The target is a bacterial heme oxygenase, an enzyme that degrades heme.

Target sequence: MIRERIKTETTQNHHDVEAAGYSGQIMSGRLTVEEYKVLITVNLVLNKAFEKQWSTLPFELPKKLQLEQRRKTAALEKDAALLGLAVTGSNEIQFPVESYEAFMGTLYVFEGSTLGGAIIYKQLKQNPNLSALDEFHFYSCYGDQLGMMWKVFLDHLTQIEDTSQVDKAIASAKTTFDITKDAFTRMSQPAF

The starting design is a 64-residue helical minibinder: VSEEDLEFFEDMLDFFPSFKYEVKKLVKEDDEESEKKLQELAESLSGEVAEALKEYVEYLKENR

The predicted pose of the binder on its target:
Amino acid sequence: MIRERIKTETTQNHHDVEAAGYSGQIMSGRLTVEEYKVLITVNLVLNKAFEKQWSTLPFELPKKLQLEQRRKTAALEKDAALLGLAVTGSNEIQFPVESYEAFMGTLYVFEGSTLGGAIIYKQLKQNPNLSALDEFHFYSCYGDQLGMMWKVFLDHLTQIEDTSQVDKAIASAKTTFDITKDAFTRMSQPAF
Amino acid sequence: VSEEDLEFFEDMLDFFPSFKYEVKKLVKEDDEESEKKLQELAESLSGEVAEALKEYVEYLKENR
């Protein structure tokens, strides 16, 4: 079953990305504005690059997946504007999307991050270092539809039953986690 | 708590594993200080997220 395998086989990837994304600072209420700018920059670059690939997919997606409602770029651009960020996209980032199964493995990482984002959102709202900010569009995405959007995604993911297709989805998820971790590592370093 | 709701809460915590680990550790330790820390975690969250944490903690206590 893909749901159990993907959770088990990506456990370390989850941990690595969380550590690279300031989880300790978030949970302790000590995330700084500069660290928050990195969170928004990384997420904007990654979501924009992924969403750009949606226009050239070599297969059709189910309408019930509601892919267009899953776009995060506009919310991230609002957050970046509130921070005064001039974020330039990276046209070099390519996520695994060559098949339906590869795409669903990549989407697992992006949609699952919205679940962790709900916890992050509450921590950001309460953080005194961020008290000048009153809007957090990316981390509050989906609002009260979060559970429904995740359930719809899982219903489609779990229809992948063939072992080789499951393997492809998991490999795509691992690659996507690695791209995310590398982005945090690269973008958290001081500029030249 | 329904099996579906538990699965959703567990999925949510999988995407924040250090938080999930801390919650499980505190439930397993099952002492007065651990209960105080669990309460402080719930209070640092609000709305549905805090209630989801409380339901998950009760599930873990019933199944430890």

The site is built from target helices. It combines a largely nonpolar surface (Met27, Tyr108, Leu115, Ile119, Trp150 and Phe177) with polar and charged groups (Arg3, Lys7, His14, His15, Glu18, Lys122, Gln126 and Lys151). All structures described here, and every gain, loss or lack of change in affinity, come from computation and not from experiment. Each round modifies the best design so far, called the template, and is compared with it. Replacements are always in the binder.

Round 1 makes Pro17→Asn in helix 2, where the proline rests against target His14, His15 and Glu18. Affinity is expected to stay about the same, and the template is kept. The asparagine gives up His14 but hydrogen-bonds to Glu18, while binder Phe15 and Phe16 shift their packing. The gains and losses probably cancel.

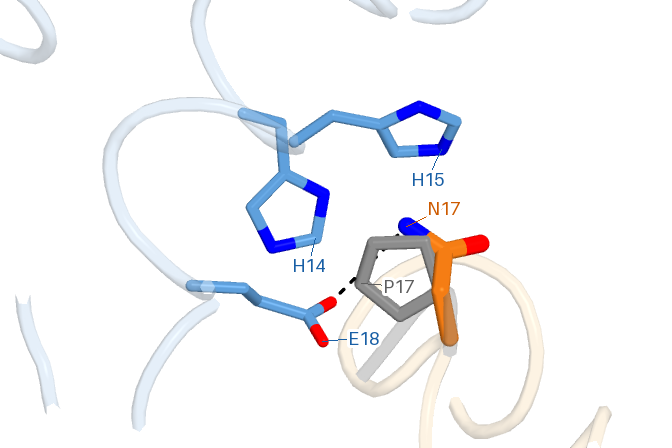
Pro17→Asn beside target His14, His15 and Glu18, with the old side chain in gray, the new one in orange and target residues in blue. In every panel, a dashed line is a polar contact in that particular model; some don't hold up in repeat predictions, and the text doesn't count them.

Round 2 combines Asp14→Thr, Phe16→Gly and Ser44→Leu. Asp14 forms a salt bridge with target Lys7 and a backbone hydrogen bond with His14. Phe16, in a loop, lies against target Glu18, Ser23, Met27 and Ile119, and Ser44 makes a backbone hydrogen bond with target Gln126. The set is expected to reduce affinity. No reliable binding mode emerges, although removing both a charge and a large nonpolar side chain is a plausible cause.

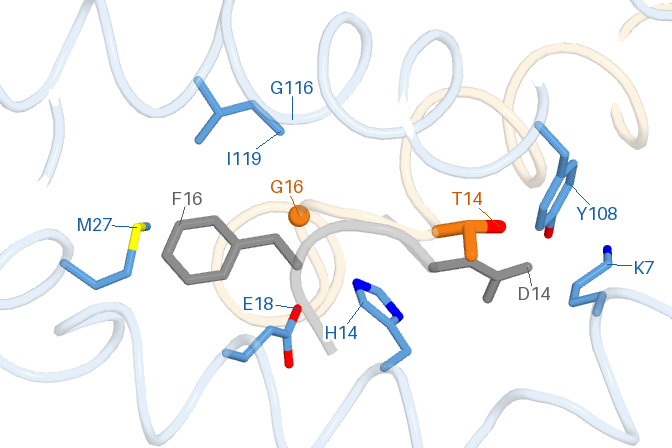
Phe16→Gly and Asp14→Thr near target Lys7, His14, Met27 and Ile119.

Round 3 brings Val1→Pro, Phe16→Met and Ser44→Asn. Val1 has no persistent target contact, and the other two residues touch the partners just described. Together these are expected to enhance affinity, and the variant becomes the template. Met16 keeps target Met27 and Ile119, exchanging Glu18 and Ser23 for Gly116 and Ile120. Pro1 stays off the target, and Asn44 only brushes target Lys122, Gln123 and Gln126. Flexible methionine may fit the nonpolar patch better than a rigid ring, but its contribution is not isolated.

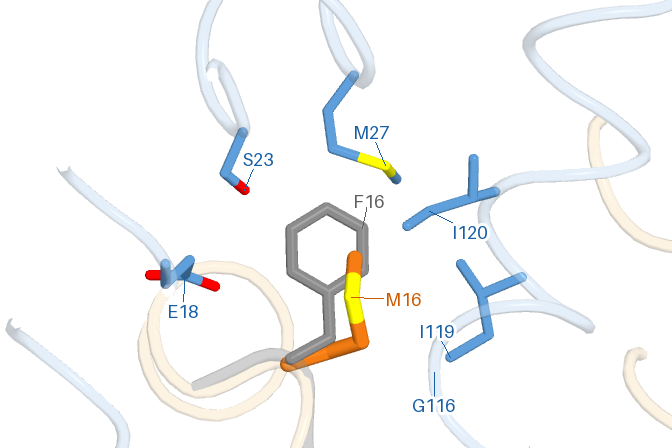
Phe16→Met among target Met27, Gly116, Ile119 and Ile120.

Round 4 alters helix 1 with Asp11→Arg, Met12→Leu and Asp14→Leu. Asp11 pairs with target Arg3 and Lys7, and both hydrogen-bonds to and packs against Trp150. Met12 covers target Leu115 and Ile119, while Asp14 also pairs with Lys7. The combination is expected to reduce affinity sharply, and the binder cannot be placed with confidence. A likely explanation is that two acids are removed from a basic patch and a repelling positive charge is added.

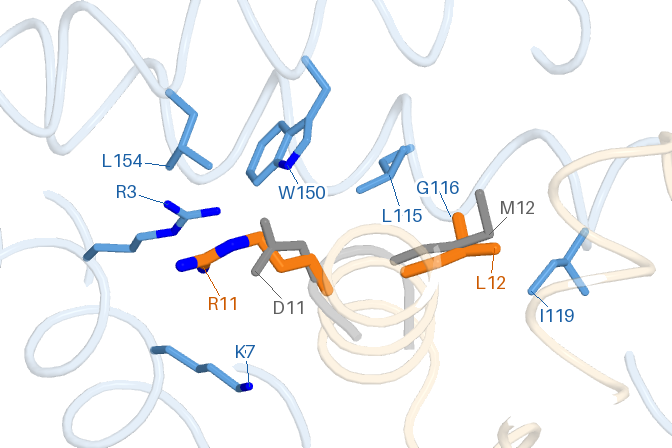
Asp11→Arg and Met12→Leu near target Arg3, Lys7, Leu115, Ile119 and Trp150.

Round 5 makes Tyr21→Glu in helix 2, where the tyrosine has no lasting contact with the target. This replacement is expected to enhance affinity and is carried forward. Glu21 hydrogen-bonds to target His15, a good partner for a carboxylate. Elsewhere, binder Glu43 gains a backbone hydrogen bond with target Lys122, and binder Leu45 settles against target Ile119. The benefit probably comes from the new bond and a small reseating of the binder.

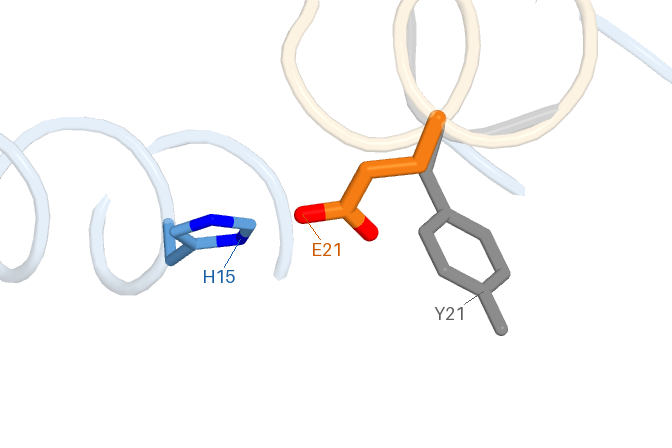
Tyr21→Glu beside target His15.

Round 6 introduces Ala52→Pro in helix 4, at a residue that does not engage the target. Affinity is expected to fall. The proline also makes no contact, yet binder Glu7, Glu43 and Asn44 lose polar links to target Arg3, Lys122 and Gln126, respectively. Proline lacks the amide hydrogen used in helical bonding, so it may distort the scaffold that positions these residues.

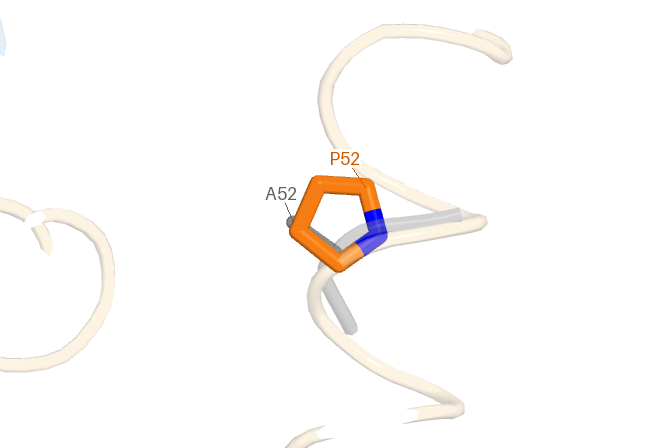
Ala52→Pro, with no target residue close enough to be drawn.

In round 7, Ser18→Arg replaces a helix 2 serine that hydrogen-bonds to target Glu18 through both backbone and side chain. The replacement is expected to reduce affinity substantially. Arginine keeps the backbone bond but merely lies against Glu18, forming no salt bridge. Binder Phe15 loses target Phe177, and the bonds from binder Glu43 and Asn44 disappear. The long side chain may be too bulky here, despite its complementary charge.

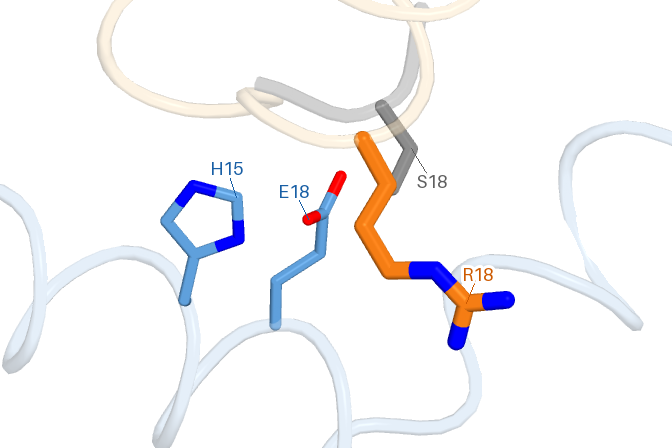
Ser18→Arg beside target His15 and Glu18.

Round 8 combines Glu10→Asp, Phe19→Val and Lys28→Ala. Of the old residues, only Phe19 is in steady contact with the target, at Met27. The set is expected to enhance affinity, making this the new template. Asp10 forms a salt bridge with target Lys7, Val19 still touches Met27, and Ala28 remains off the interface. Binder Lys20 now sits near the like-charged target Lys7. The added salt bridge may outweigh that repulsion, though no single replacement can be credited.

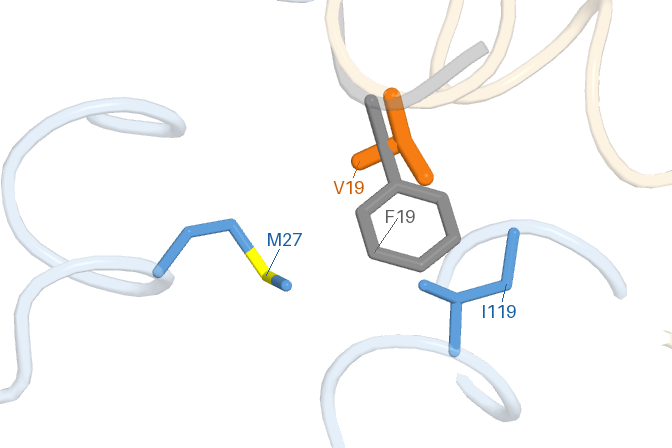
Phe19→Val near target Met27 and Ile119.

Round 9 makes Asp10→Asn, Pro17→Val and Leu45→Val. The old residues meet target Lys7, the His14, His15 and Glu18 cluster, and Ile119, respectively. A large drop in affinity is expected, and no dependable complex is obtained. Asparagine cannot form the salt bridge, and valine has less reach than leucine, so either could contribute. Proline's removal need not be the cause, since asparagine is tolerated at position 17.

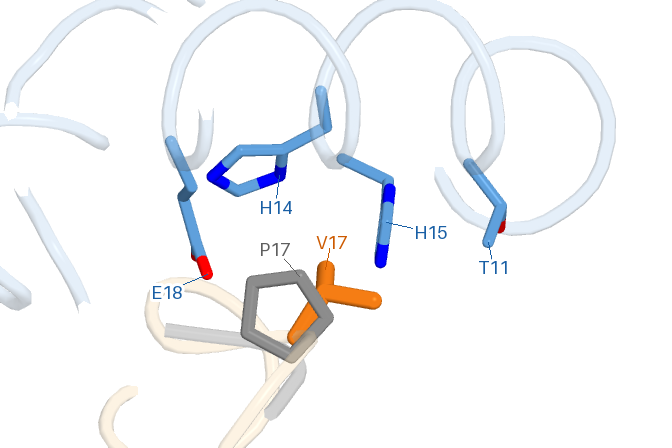
Pro17→Val near target Thr11, His14, His15 and Glu18.

Round 10 comprises Phe8→Arg, Asp11→Trp and Asn44→Trp. Phe8 nestles against target Leu115, Leu146, Gly147 and Trp150. Asp11 links target Arg3, Lys7 and Trp150, and Asn44 hydrogen-bonds to target Gln126. These replacements are expected to reduce affinity markedly. Arg8 retains only Gly147. Trp11 lies against target Ile6, Lys7, Tyr108, Trp150 and Leu154, and Trp44 against Gln123 and Gln126, but the polar bonds at both positions are gone. Extra packing apparently cannot make up for those bonds and the lost aromatic anchor.

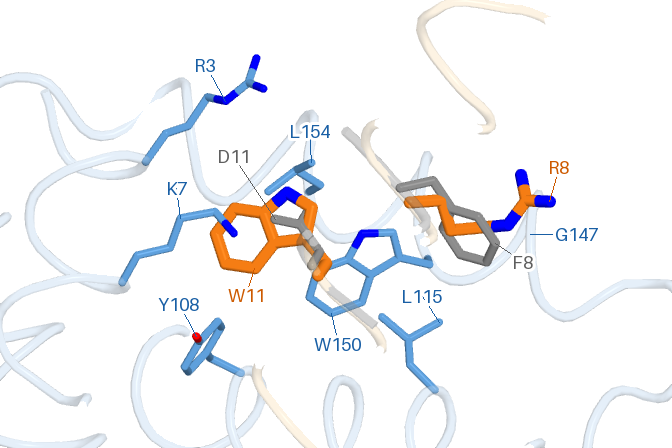
Asp11→Trp and Phe8→Arg near target Arg3, Lys7, Leu115, Gly147 and Trp150.

Round 11 introduces Met12→Ile, Glu22→Asp and Ser46→Gln. Met12 rests on target Leu115 and Ile119, Glu22 has no stable contact, and Ser46 grazes target Lys122. The variant is expected to have much lower affinity. Ile12 keeps the same partners, Asp22 stays off the target and Gln46 leans on Lys122, but binder Phe8 loses target Leu115 and Leu146. Branched isoleucine may disturb this neighboring packing, although the contacts only partly explain so large a decline.

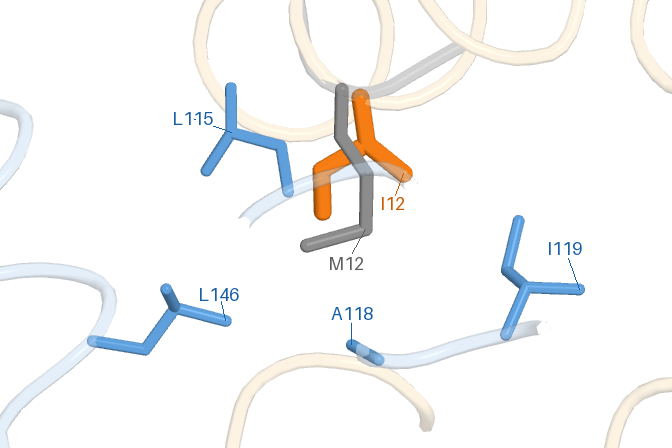
Met12→Ile among target Leu115, Ala118, Ile119 and Leu146.

Round 12 changes helix 1 through Glu7→Asp, Asp11→Glu and Asp14→Ser. Glu7 touches target Arg3 and makes a backbone hydrogen bond with it, and both aspartates pair with target Lys7 alongside their other contacts. The set is expected to reduce affinity greatly. Asp7 scarcely reaches Arg3. Glu11 keeps Arg3 and Trp150, and Ser14 keeps the backbone bond to target His14, but neither forms a salt bridge with Lys7. This suggests that side-chain length matters here as well as charge.

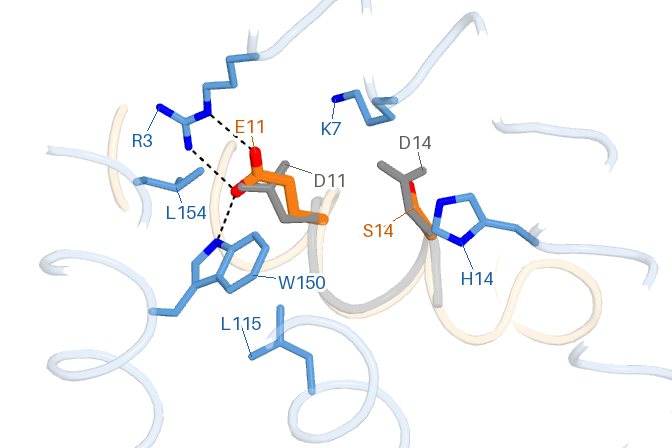
Asp11→Glu and Asp14→Ser near target Arg3, Lys7, His14 and Trp150.

Round 13 makes Ser18→His, again at the serine bonded to target Glu18. Affinity is expected to decline steeply. Histidine preserves the hydrogen bonding and adds packing against Glu18, while binder Glu43 loses its bond with target Lys122. These contacts do not account for the size of the effect, but together with the arginine result they suggest little room for bulk.

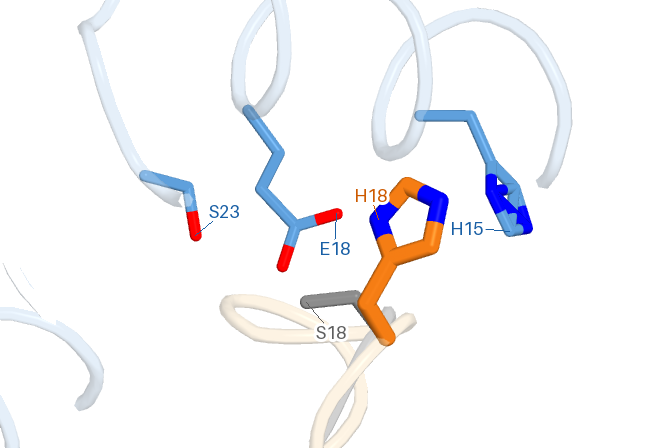
Ser18→His near target His15, Glu18 and Ser23.

Round 14 combines Leu13→Trp, Ser18→His and Glu43→Asp. Leu13 lightly touches target Ile119, Ser18 bonds to target Glu18, and Glu43 makes a backbone hydrogen bond with target Lys122. The combination is expected to reduce affinity considerably. Trp13 packs against Ile119, but His18 only skims target His15 and Glu18, and Asp43 loses contact. Because His18 alone is strongly unfavorable, the other two replacements cannot be judged.

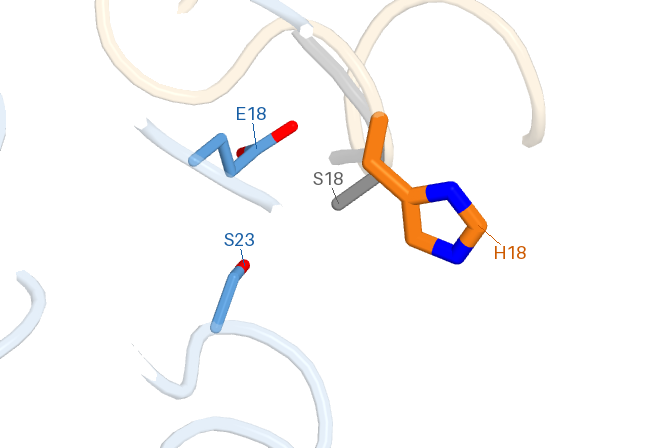
Ser18→His near target Glu18 and Ser23.

Round 15 makes Glu7→Ile, Phe15→Tyr and Lys20→Glu. Glu7 contacts target Arg3, Phe15 sits among target His14, Tyr108, Gly112 and Phe177, and Lys20 lies near target Lys7. Affinity is expected to drop heavily, and no credible bound arrangement is found. The tyrosine hydroxyl may fit poorly in the pocket, and isoleucine removes an acid near Arg3. Any benefit from reversing the charge at position 20 is hidden.

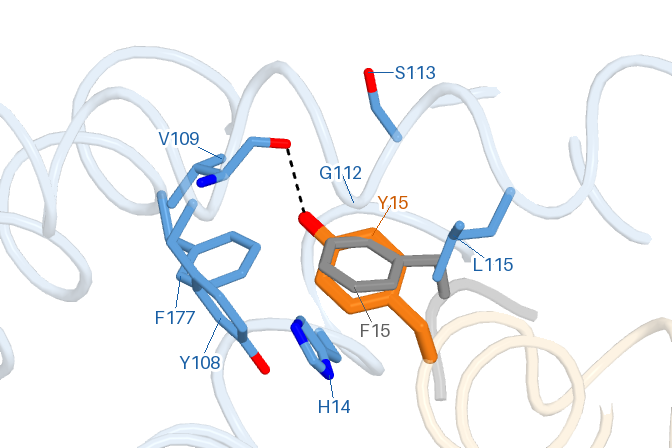
Phe15→Tyr among target His14, Tyr108, Gly112 and Phe177.

The best design overall is the round 8 template, which carries Val1→Pro, Glu10→Asp, Phe16→Met, Phe19→Val, Tyr21→Glu, Lys28→Ala and Ser44→Asn. Its interface is predicted with confidence, and its expected affinity is far higher than that of the starting design.

Final sequence: PSEEDLEFFDDMLDFMPSVKEEVKKLVAEDDEESEKKLQELAENLSGEVAEALKEYVEYLKENR

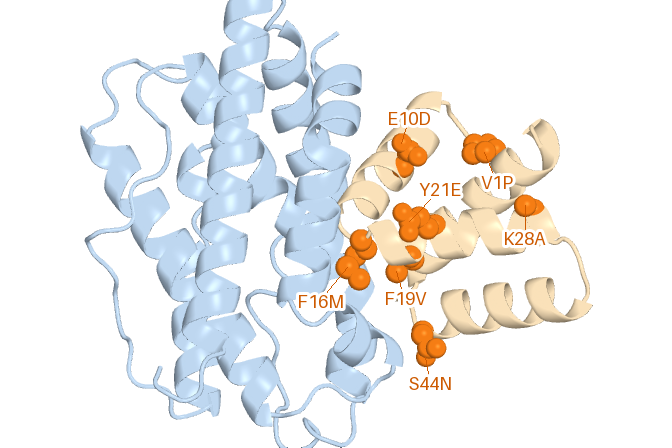
The final complex, with the target in pale blue, the binder in pale orange and side chains that differ from the start as orange spheres.

The predictions favor a binder whose first two helices carry most of the interface. Nonpolar side chains form its center: binder Phe8 against target Leu115, Leu146 and Trp150, Phe15 against Tyr108 and Phe177, and Met12, Met16 and Val19 across Leu115, Ile119, Ile120 and Met27. Acids serve the basic edge, with binder aspartates at 10, 11 and 14 around target Lys7, Asp11 also reaching Arg3, and Glu4 facing Lys151. Binder position 18 favors a small hydrogen-bonding residue for target Glu18, and position 21 a glutamate for target His15, while 17 accepts proline or asparagine. Binder residues 43 to 45 add support at target Lys122, Gln126 and Ile119.

Single replacements argue against bulk at binder position 18 and proline at 52. Combined replacements argue, less certainly, against neutralizing, reversing or resizing the interface acids of helix 1, removing the side chain at 16, or making the aromatic residues at 8 and 15 more polar.